The target was a Myb/SANT-like domain-containing protein from Kingdonia uniflora.

Target sequence: MPPNNRKAQQDPNQDTPKHAKQLNGEMLYTYLALCKRELDTSKDAGSGLSKASWAEIREEYNAKFNQTHELKYFSNVWFYQKAKYNAWRWLLRRTENGFNAETRTFHLSPEEWDALIKINENVSTFRKGGLLHEDLMEAIFANKVAIEHV

Starting minibinder sequence: MIEIEDKINEYGRKYIEIRVGGRIFRLPRDYAEAFEDDEDEDDVLESIEILAEFDPSIVEEFEE

Predicted complex (target, then binder):
């Protein structure tokens, strides 16, 4: 008897569990845009958003997409996306070969991917495609502290 | 009881080991901040569950 018969019984054709339930392009864009707005409103691109900002993001996101996610969902999306952005930057610094500048994706050999993923497993997601909304992700997660010398 | 410990695997990759509710989890070190404000075992387990929904490959569970 297959150990995942319940999975086949309940969701036999749903191919989502192993690939994560990642936000799609519009949903991800909206989430990131809301985060960016809240960062701009807080006068600081600090390490995180306030609970009040998360409440605003939750309200607007849930209303737009008819979802019922709790605050913790949105803060954890932040940490997931931050880790993805950092992994993308890491990959860009290490790998020039196989980069397609038109699609902004990496096309590496299986051996090259295996070697990179052993060092930093967070880059495995980029075998399937590049970082969505890269400019907005950079605006949110890159270190933007401008040192004004007094 | 919640215990979060920084470790390094055999390939030099930094990770955190989380012991919570008699269970042991491993996540890349990058996610350590997701647990900083979690106050009890249910908070920690919820964070792990949410992160695993985004990408199951970033969460491993162990017995020991």
């Amino acid at each position: 008897m297959p150990p995942n018969n319940r999975k086949a019984q309940q969701d036999p054709n749903q191919d989502t569990p192993k690939h994560a339930k990642q936000l799609n392009g519009e949903m991800l864009y909206t989430y990131l845009a809301l985060c960016k707005r809240e960062l701009d409103t807080s006068k600081d691109a600090g390490s995180g958003l306030s609970k009040a900002s998360w409440a605003e993001i939750r309200e607007e996101y849930n209303a737009k997409f008819n979802q019922t996610h709790e605050l913790k969902y949105f803060s954890n999306v932040w940490f997931y996306q931050k880790a993805k952005y950092n992994a993308w930057r890491w990959l860009l610094r290490r790998t020039e070969n196989g980069f397609n500048a038109e699609t902004r994706t990496f096309h590496l050999s299986p051996e090259e991917w295996d070697a990179l993923i052993k060092i930093n497993e967070n880059v495995s997601t980029f075998r399937k495609g590049g970082l969505l909304h890269e400019d907005l992700m950079e605006a949110i997660f890159a270190n933007k502290v401008a040192i004004e010398h007094v | 009881m919640i215990e979060i410990e920084d470790k390094i695997n055999e390939y030099g990759r930094k990770y955190i080991e989380i012991r919570v509710g008699g269970r042991i989890f491993r996540l890349p070190r990058d996610y350590a901040e997701a647990f900083e404000d979690d106050e009890d075992e249910d908070d920690v387990l919820e964070s792990i569950e949410i992160l695993a929904e985004f990408d199951p490959s970033i969460v491993e569970e162990f017995e020991e």

All structures and effects on binding described here were computed, and none has been tested in an experiment.

## Design 1: positions 31 and 53

The binder first received Tyr31Phe and Glu53Gln. Tyr31, in its first helix, had rested on target Phe79, Tyr80 and Ala83, while Glu53, in its second, shared a backbone hydrogen bond with target Lys21.

The design scored below the starting sequence, which was retained. Phe31 exchanged target Phe79 for Asn122, and Gln53 only grazed the target. Either the shifted ring or the missing backbone bond could have been responsible.

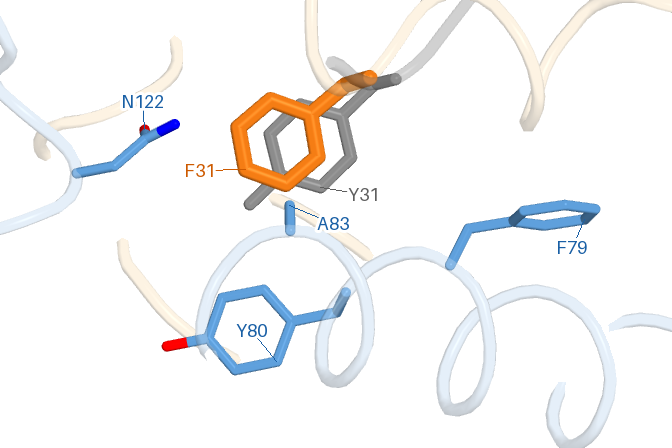
Tyr31Phe beside target Phe79, Tyr80, Ala83 and Asn122, with the old side chain gray, the new one orange and target residues blue. Here and below, any dashes link polar atoms that lie close in one sampled model; the text counts only contacts that most of the models share.

## Design 2: four charged residues

Arg13Gly, Glu33Arg, Glu46His and Glu53Met were made together. Arg13, on the binder's second strand, had touched target Ile119 and hydrogen-bonded to Asn120. Binder Glu33 had met target Phe79 and Lys82, and the other two glutamates Lys72 and Lys21, respectively.

Predicted affinity decreased sharply from the start, and no reliable binding arrangement emerged. Glycine has no side chain to offer, and arginine could repel target Lys82, but neither effect was isolated.

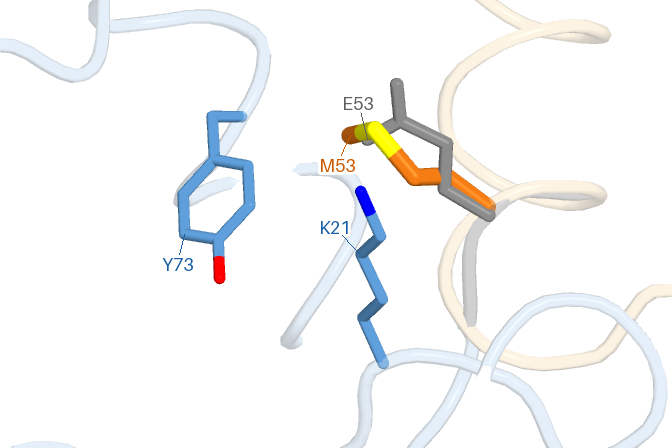
Glu53Met near target Lys21 and Tyr73, superimposed on the earlier pose.

## Design 3: four conservative replacements

This design combined Arg23Lys, Glu39Asp, Leu51Phe and Glu53Asp. Binder Arg23 and Glu39 had made no lasting target contact. In the second helix, Leu51 had only brushed target Asn76 and Tyr80, and Glu53 held the backbone bond to target Lys21.

It was far superior by the score and became the best design so far, carrying all four replacements forward. Phe51 lay against target Asn76, Phe79 and Tyr80, Asp53 lost the backbone bond, and binder Ser47 moved its hydrogen bond from target Lys72 to Asn76. The new ring probably covered an aromatic patch that leucine had scarcely reached, although the gain belonged to the whole set.

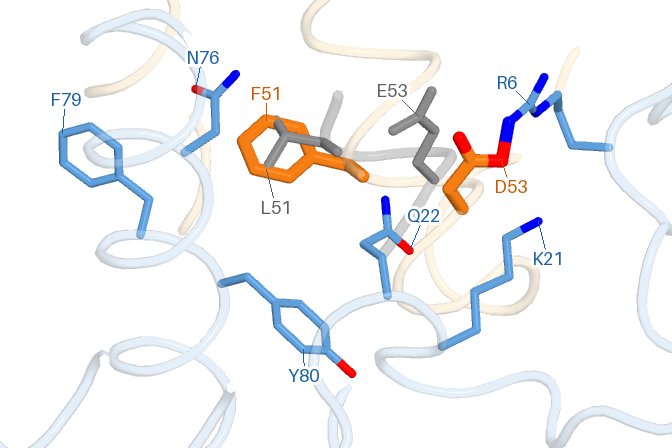
Glu53Asp and Leu51Phe with target Lys21, Gln22, Asn76, Phe79 and Tyr80.

## Design 4: loops and helices

Next came Tyr11Trp, Glu33Ile, Ile50Asn and Pro56His. Binder Tyr11 had leaned on target Lys118 and Ile119, and Ile50 on target Tyr73. Glu33 had touched target Phe79 and formed a salt bridge with Lys82, whereas binder Pro56 had no regular partner.

By the model, this design was much less likely to bind than Design 3, and its placement was uncertain. Losing a charge pair and making a hydrophobic contact polar were both plausible causes.

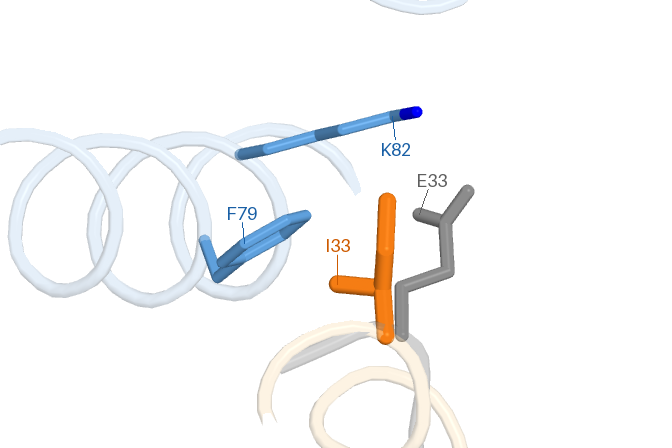
Glu33Ile beside target Phe79 and Lys82, overlaid on the earlier pose.

## Design 5: positions 33 and 50

Glu33Leu and Ile50Leu again changed the binder's partner for target Phe79 and Lys82, and its partner for Tyr73.

The pair scored far below Design 3 and yielded no dependable complex. Like arginine and isoleucine before it, leucine at position 33 could not pair with a lysine. However, the altered branching at position 50 may also have mattered.

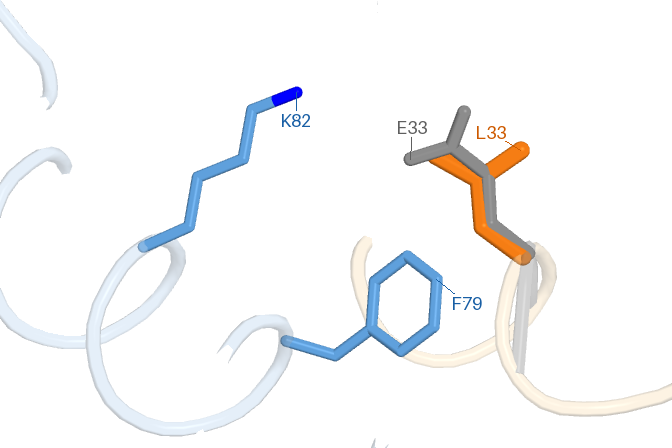
Glu33Leu beside target Phe79 and Lys82, overlaid on the earlier pose.

## Design 6: the second helix and following loop

The replacements were Asp53Glu, Phe54Met, Asp55Arg and Ile58Tyr. Binder Asp53 had skimmed target Ala20 to Gln22, and Phe54 had contacted target Gln22, Tyr73, Val77 and Tyr80. Both loop residues had touched that same Tyr80.

Relative to Design 3, the predicted effect was strongly negative. Met54 kept only target Val77 and Tyr80, while Arg55 hydrogen-bonded to target Ser124 and Tyr58 to the backbone of target Asn122. These mixed changes did not explain so large a decline.

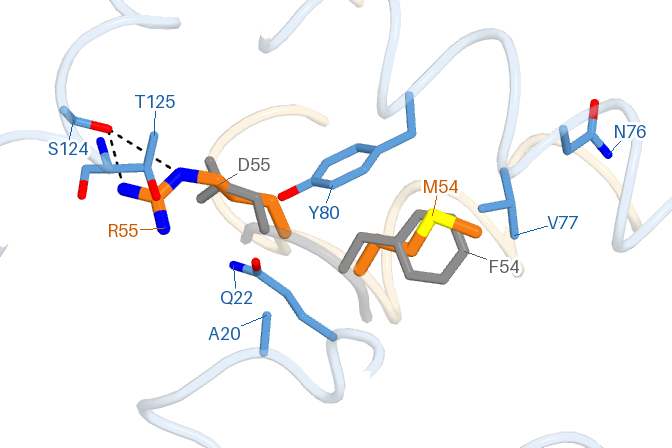
Phe54Met and Asp55Arg with target Gln22, Val77, Tyr80, Ser124 and Thr125.

## Design 7: positions 31 and 53

Tyr31Thr was paired with Asp53Leu. In the best design so far, Tyr31 lay on target Tyr80 and Ala83, and Asp53 made only glancing contact around target Lys21.

The result was far inferior by the score. Thr31 hardly reached target Ala83, Leu53 remained peripheral, and binder Asp30 lost its hydrogen bond to target Asn122. Threonine was probably too short to stand in for the ring.

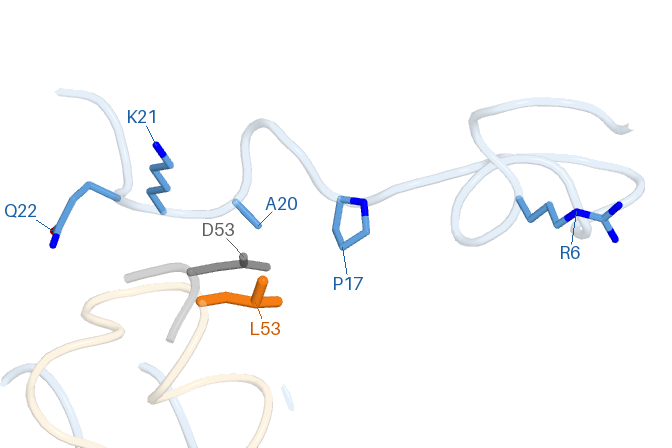
Asp53Leu near target Ala20, Lys21 and Gln22.

## Design 8: positions 54 and 55

Phe54Leu and Asp55Asn altered the end of the binder's second helix and the start of the next loop. The phenylalanine had touched target Gln22, Tyr73, Val77 and Tyr80, and the aspartate Tyr80.

Predicted affinity increased over Design 3, and both replacements were carried forward in the new best design so far. Leu54 held target Val77 and Tyr80, Asn55 added a hydrogen bond to target Ser124, and binder Tyr31 gained one to target Asn122. A neutral amide may have suited the neighborhood of target Glu121 better than an acid, though its contribution could not be separated from the leucine's.

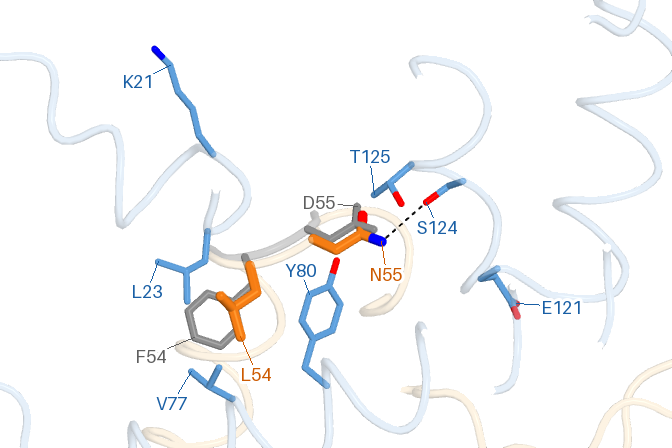
Phe54Leu and Asp55Asn with target Val77, Tyr80, Glu121 and Ser124.

## Design 9: two loops and the first helix

This design carried Tyr11Glu, Asp30Tyr, Asn55Met and Ser57Val. Binder Tyr11 had rested on target Lys118 and Ile119. Asp30 and Asn55 had hydrogen-bonded to target Asn122 and Ser124, respectively, and Ser57 had grazed target Glu121 and Ser124.

It scored far below Design 8, with no trustworthy position on the target. Removing an aromatic contact together with hydrogen-bonding side chains probably left this region poorly anchored.

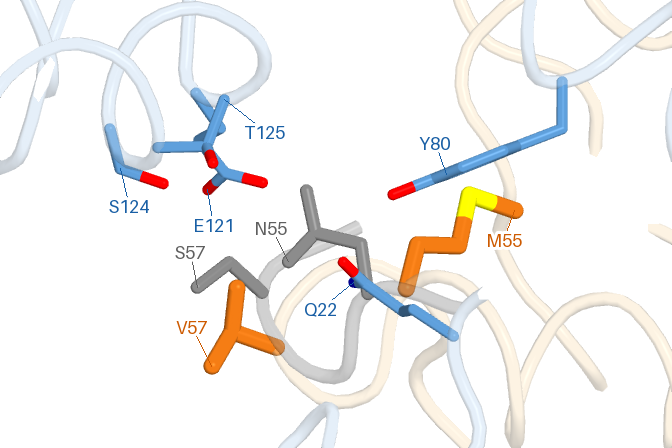
Asn55Met and Ser57Val near target Tyr80, Glu121 and Ser124, placed on the earlier pose.

## Design 10: positions 11 and 30

Tyr11Ile changed the loop residue lying on target Lys118 and Ile119, and Asp30Tyr the helix residue that touched target Ala83 and bonded to Asn122.

Predicted affinity decreased greatly against Design 8. Ile11 kept only target Lys118, Tyr30 touched target Asn122 without a hydrogen bond, and binder Arg13 lost its bond to target Asn120. A bulky ring at position 30 may have disturbed this polar network.

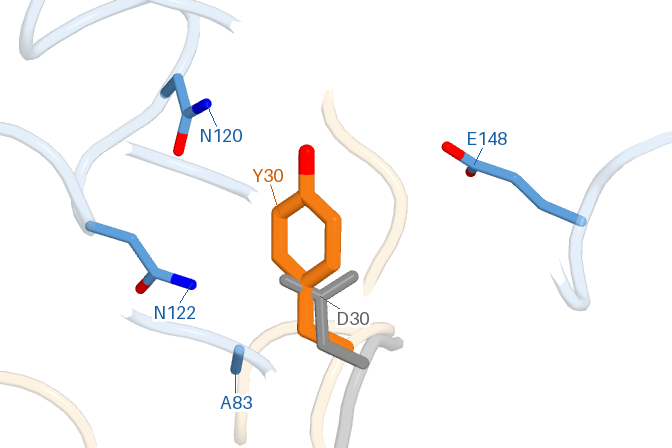
Asp30Tyr with target Ala83, Asn120 and Asn122.

## Design 11: positions 13 and 38

Arg13Lys was combined with Asp38Ile. The arginine had contacted target Ile119 and hydrogen-bonded to Asn120, and the aspartate, in a binder loop, had formed a salt bridge with target Lys72.

The predicted effect was about neutral, so Design 8 was retained. Lys13 still touched target Asn120, but the hydrogen bond and salt bridge were gone. Neither seemed essential, perhaps because water competes well for such polar groups.

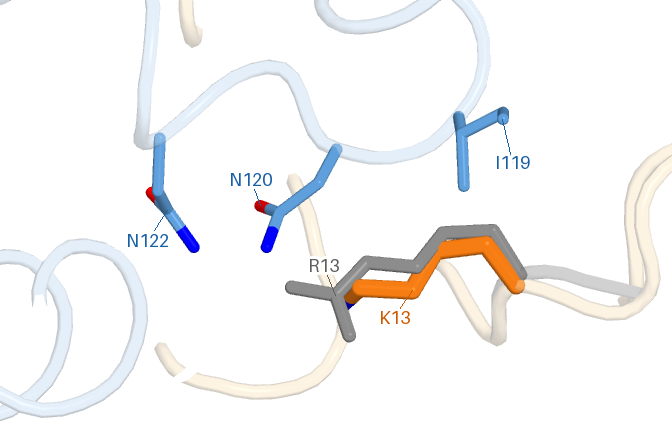
Arg13Lys with target Ile119, Asn120 and Asn122.

## Design 12: positions 3 and 53

Glu3Thr changed a first-strand residue with no persistent target contact, while Asp53Glu lengthened one that skimmed target Ala20 to Gln22.

The design scored about level with Design 8 and was not adopted. Thr3 found no partner, and Glu53 only brushed target His19, Lys21 and Gln22. Position 53 apparently accepted either acid.

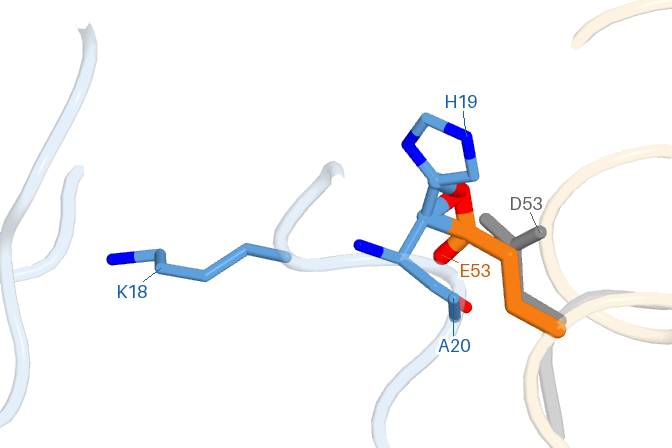
Asp53Glu near target Lys18, His19 and Ala20.

## Design 13: positions 9, 29, 51 and 53

Asn9Asp and Arg29Glu accompanied two reversions, Phe51Leu and Asp53Glu. Binder Phe51 had covered target Asn76, Phe79 and Tyr80. Binder Asn9 and Asp53 had touched the target lightly, and Arg29 had no stable contact.

By the model, the design was less likely to bind than Design 8. Leu51 retained only target Asn76, and binder Arg13 lost target Asn120. The missing ring was a likely cause, although the added negative charge could have contributed.

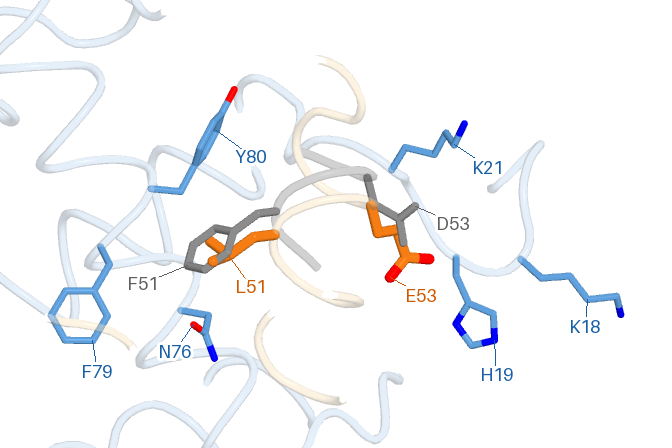
Asp53Glu and Phe51Leu with target Lys21, Asn76, Phe79 and Tyr80.

## Design 14: along the second helix

Ser47Thr, Phe51Leu, Asp53Glu and Leu54Met all fell in one binder helix. Ser47 had hydrogen-bonded to target Asn76, and Asp53 was marginal. Phe51 and Leu54 together had covered target Asn76, Val77, Phe79 and Tyr80.

This combination was inferior to Design 8 by the score. Thr47 bonded to target Lys72 instead, Met54 kept the leucine's partners, and Leu51 scarcely met the target. The recurring loss again suggested that position 51 benefited from phenylalanine.

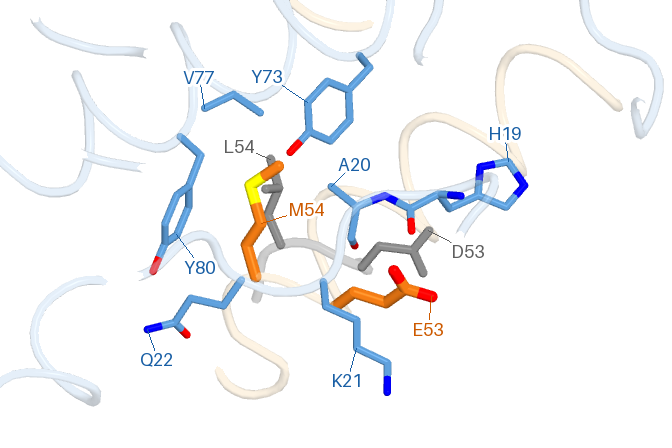
Leu54Met and Asp53Glu with target Lys21, Gln22, Val77 and Tyr80.

## Design 15: positions 31 and 53

Tyr31Ile was tried with Asp53Thr, at the fringe of the interface. Binder Tyr31 by now lay against target Phe79, Tyr80 and Ala83 and hydrogen-bonded to Asn122.

The predicted effect was strongly negative against Design 8, and the binder could not be placed with confidence. Isoleucine lacks both ring and hydroxyl, so hydrophobicity alone was probably insufficient here.

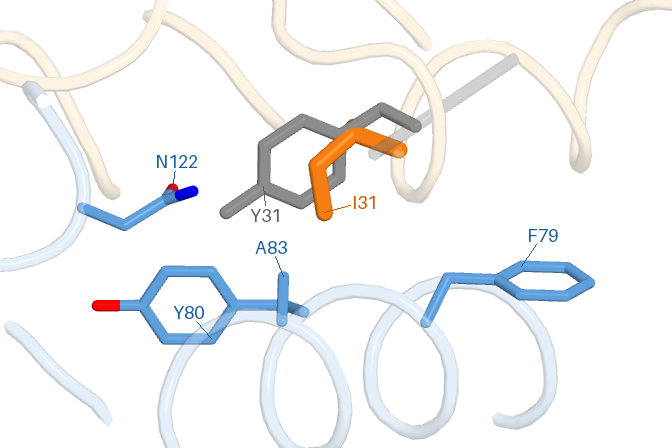
Tyr31Ile with target Phe79, Tyr80, Ala83 and Asn122, superimposed on the earlier pose.

## Design 16: positions 51 and 54

Phe51Gln and Leu54Thr introduced polar side chains where the binder had covered target Asn76, Val77, Phe79 and Tyr80.

The model made this design far less likely to bind than Design 8 and found no convincing arrangement. The largely hydrophobic patch presumably offered these polar groups little in return for shedding water.

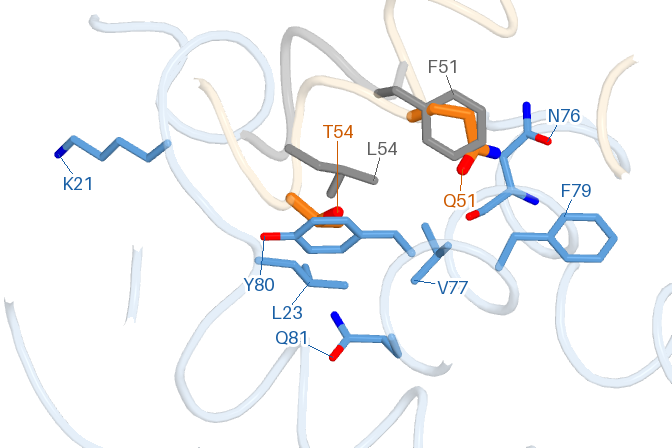
Leu54Thr and Phe51Gln near target Asn76, Val77, Phe79 and Tyr80, overlaid on the earlier pose.

## Design 17: positions 51 and 58

Phe51Trp enlarged the binder ring on target Asn76, Phe79 and Tyr80, and Ile58Tyr enlarged the loop residue touching target Tyr80 and Glu121.

The pair scored far below Design 8. Trp51 hydrogen-bonded to target Asn76 but left Phe79 and Tyr80. Tyr58 reached target Ala83 and Asn122, and binder Tyr31 lost its bond to the latter. The larger rings may have displaced interactions worth more than those they added.

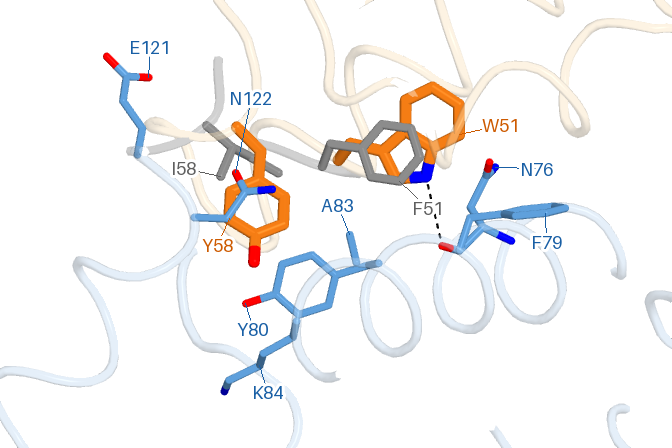
Ile58Tyr and Phe51Trp with target Asn76, Phe79, Tyr80, Ala83 and Asn122.

## Design 18: positions 13, 33, 54 and 57

The replacements were Arg13Asn, Glu33Val, Leu54Tyr and Ser57Tyr. Binder Arg13 had engaged target Ile119 and Asn120, Glu33 target Phe79, and Leu54 target Val77 and Tyr80. Ser57 had lightly touched target Glu121 and Ser124.

Predicted affinity decreased steeply from Design 8, leaving no well-defined complex. Two new tyrosines close together may have caused crowding, but no single cause could be identified.

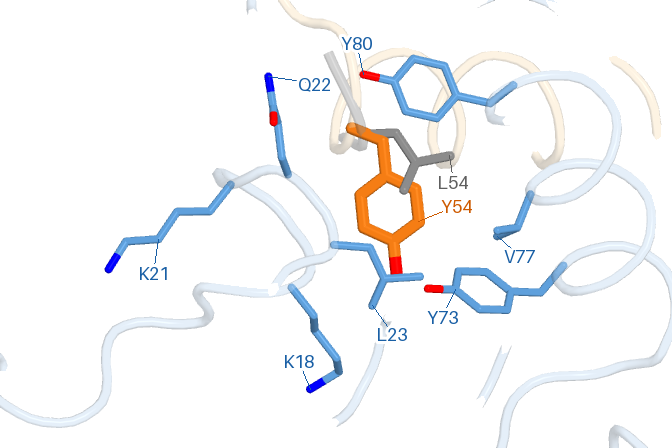
Leu54Tyr near target Tyr73, Val77 and Tyr80, placed on the earlier pose.

## What the predictions favored

The best design overall was Design 8, which scored far above the start and carried Arg23Lys, Glu39Asp, Leu51Phe, Glu53Asp, Phe54Leu and Asp55Asn.

Final sequence: MIEIEDKINEYGRKYIEIRVGGKIFRLPRDYAEAFEDDDDEDDVLESIEIFADLNPSIVEEFEE

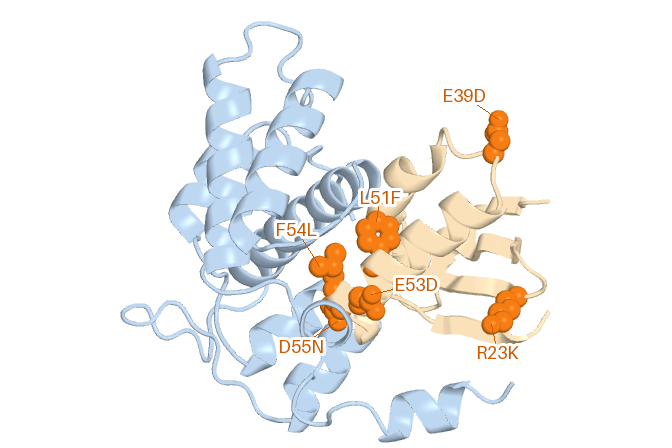
The final complex, with the target pale blue, the binder pale orange and side chains that differ from the start as orange spheres.

The predictions favored well-fitted hydrophobic cover for the target helix bearing Asn76, Val77, Phe79 and Tyr80. The binder supplied it with phenylalanine at 51, tyrosine at 31 and leucine at 54, flanked by isoleucines at 50 and 58. Around this core, hydrogen bonds ran from binder Ser47 to target Asn76, from Asp30 and Tyr31 to target Asn122, and from Asn55 to target Ser124. Binder Tyr11 extended the interface to target Lys118 and Ile119. There was room for lysine at binder position 13, isoleucine at 38 and either acid at 53.

Because replacements always came in groups, preferences at single positions remained inferences. On that footing, the predictions favored keeping binder Glu33 and Tyr31, avoiding polar side chains at 50, 51 and 54, and avoiding larger rings such as tryptophan at 51 or tyrosine at 30 and 58, even where they brought new hydrogen bonds.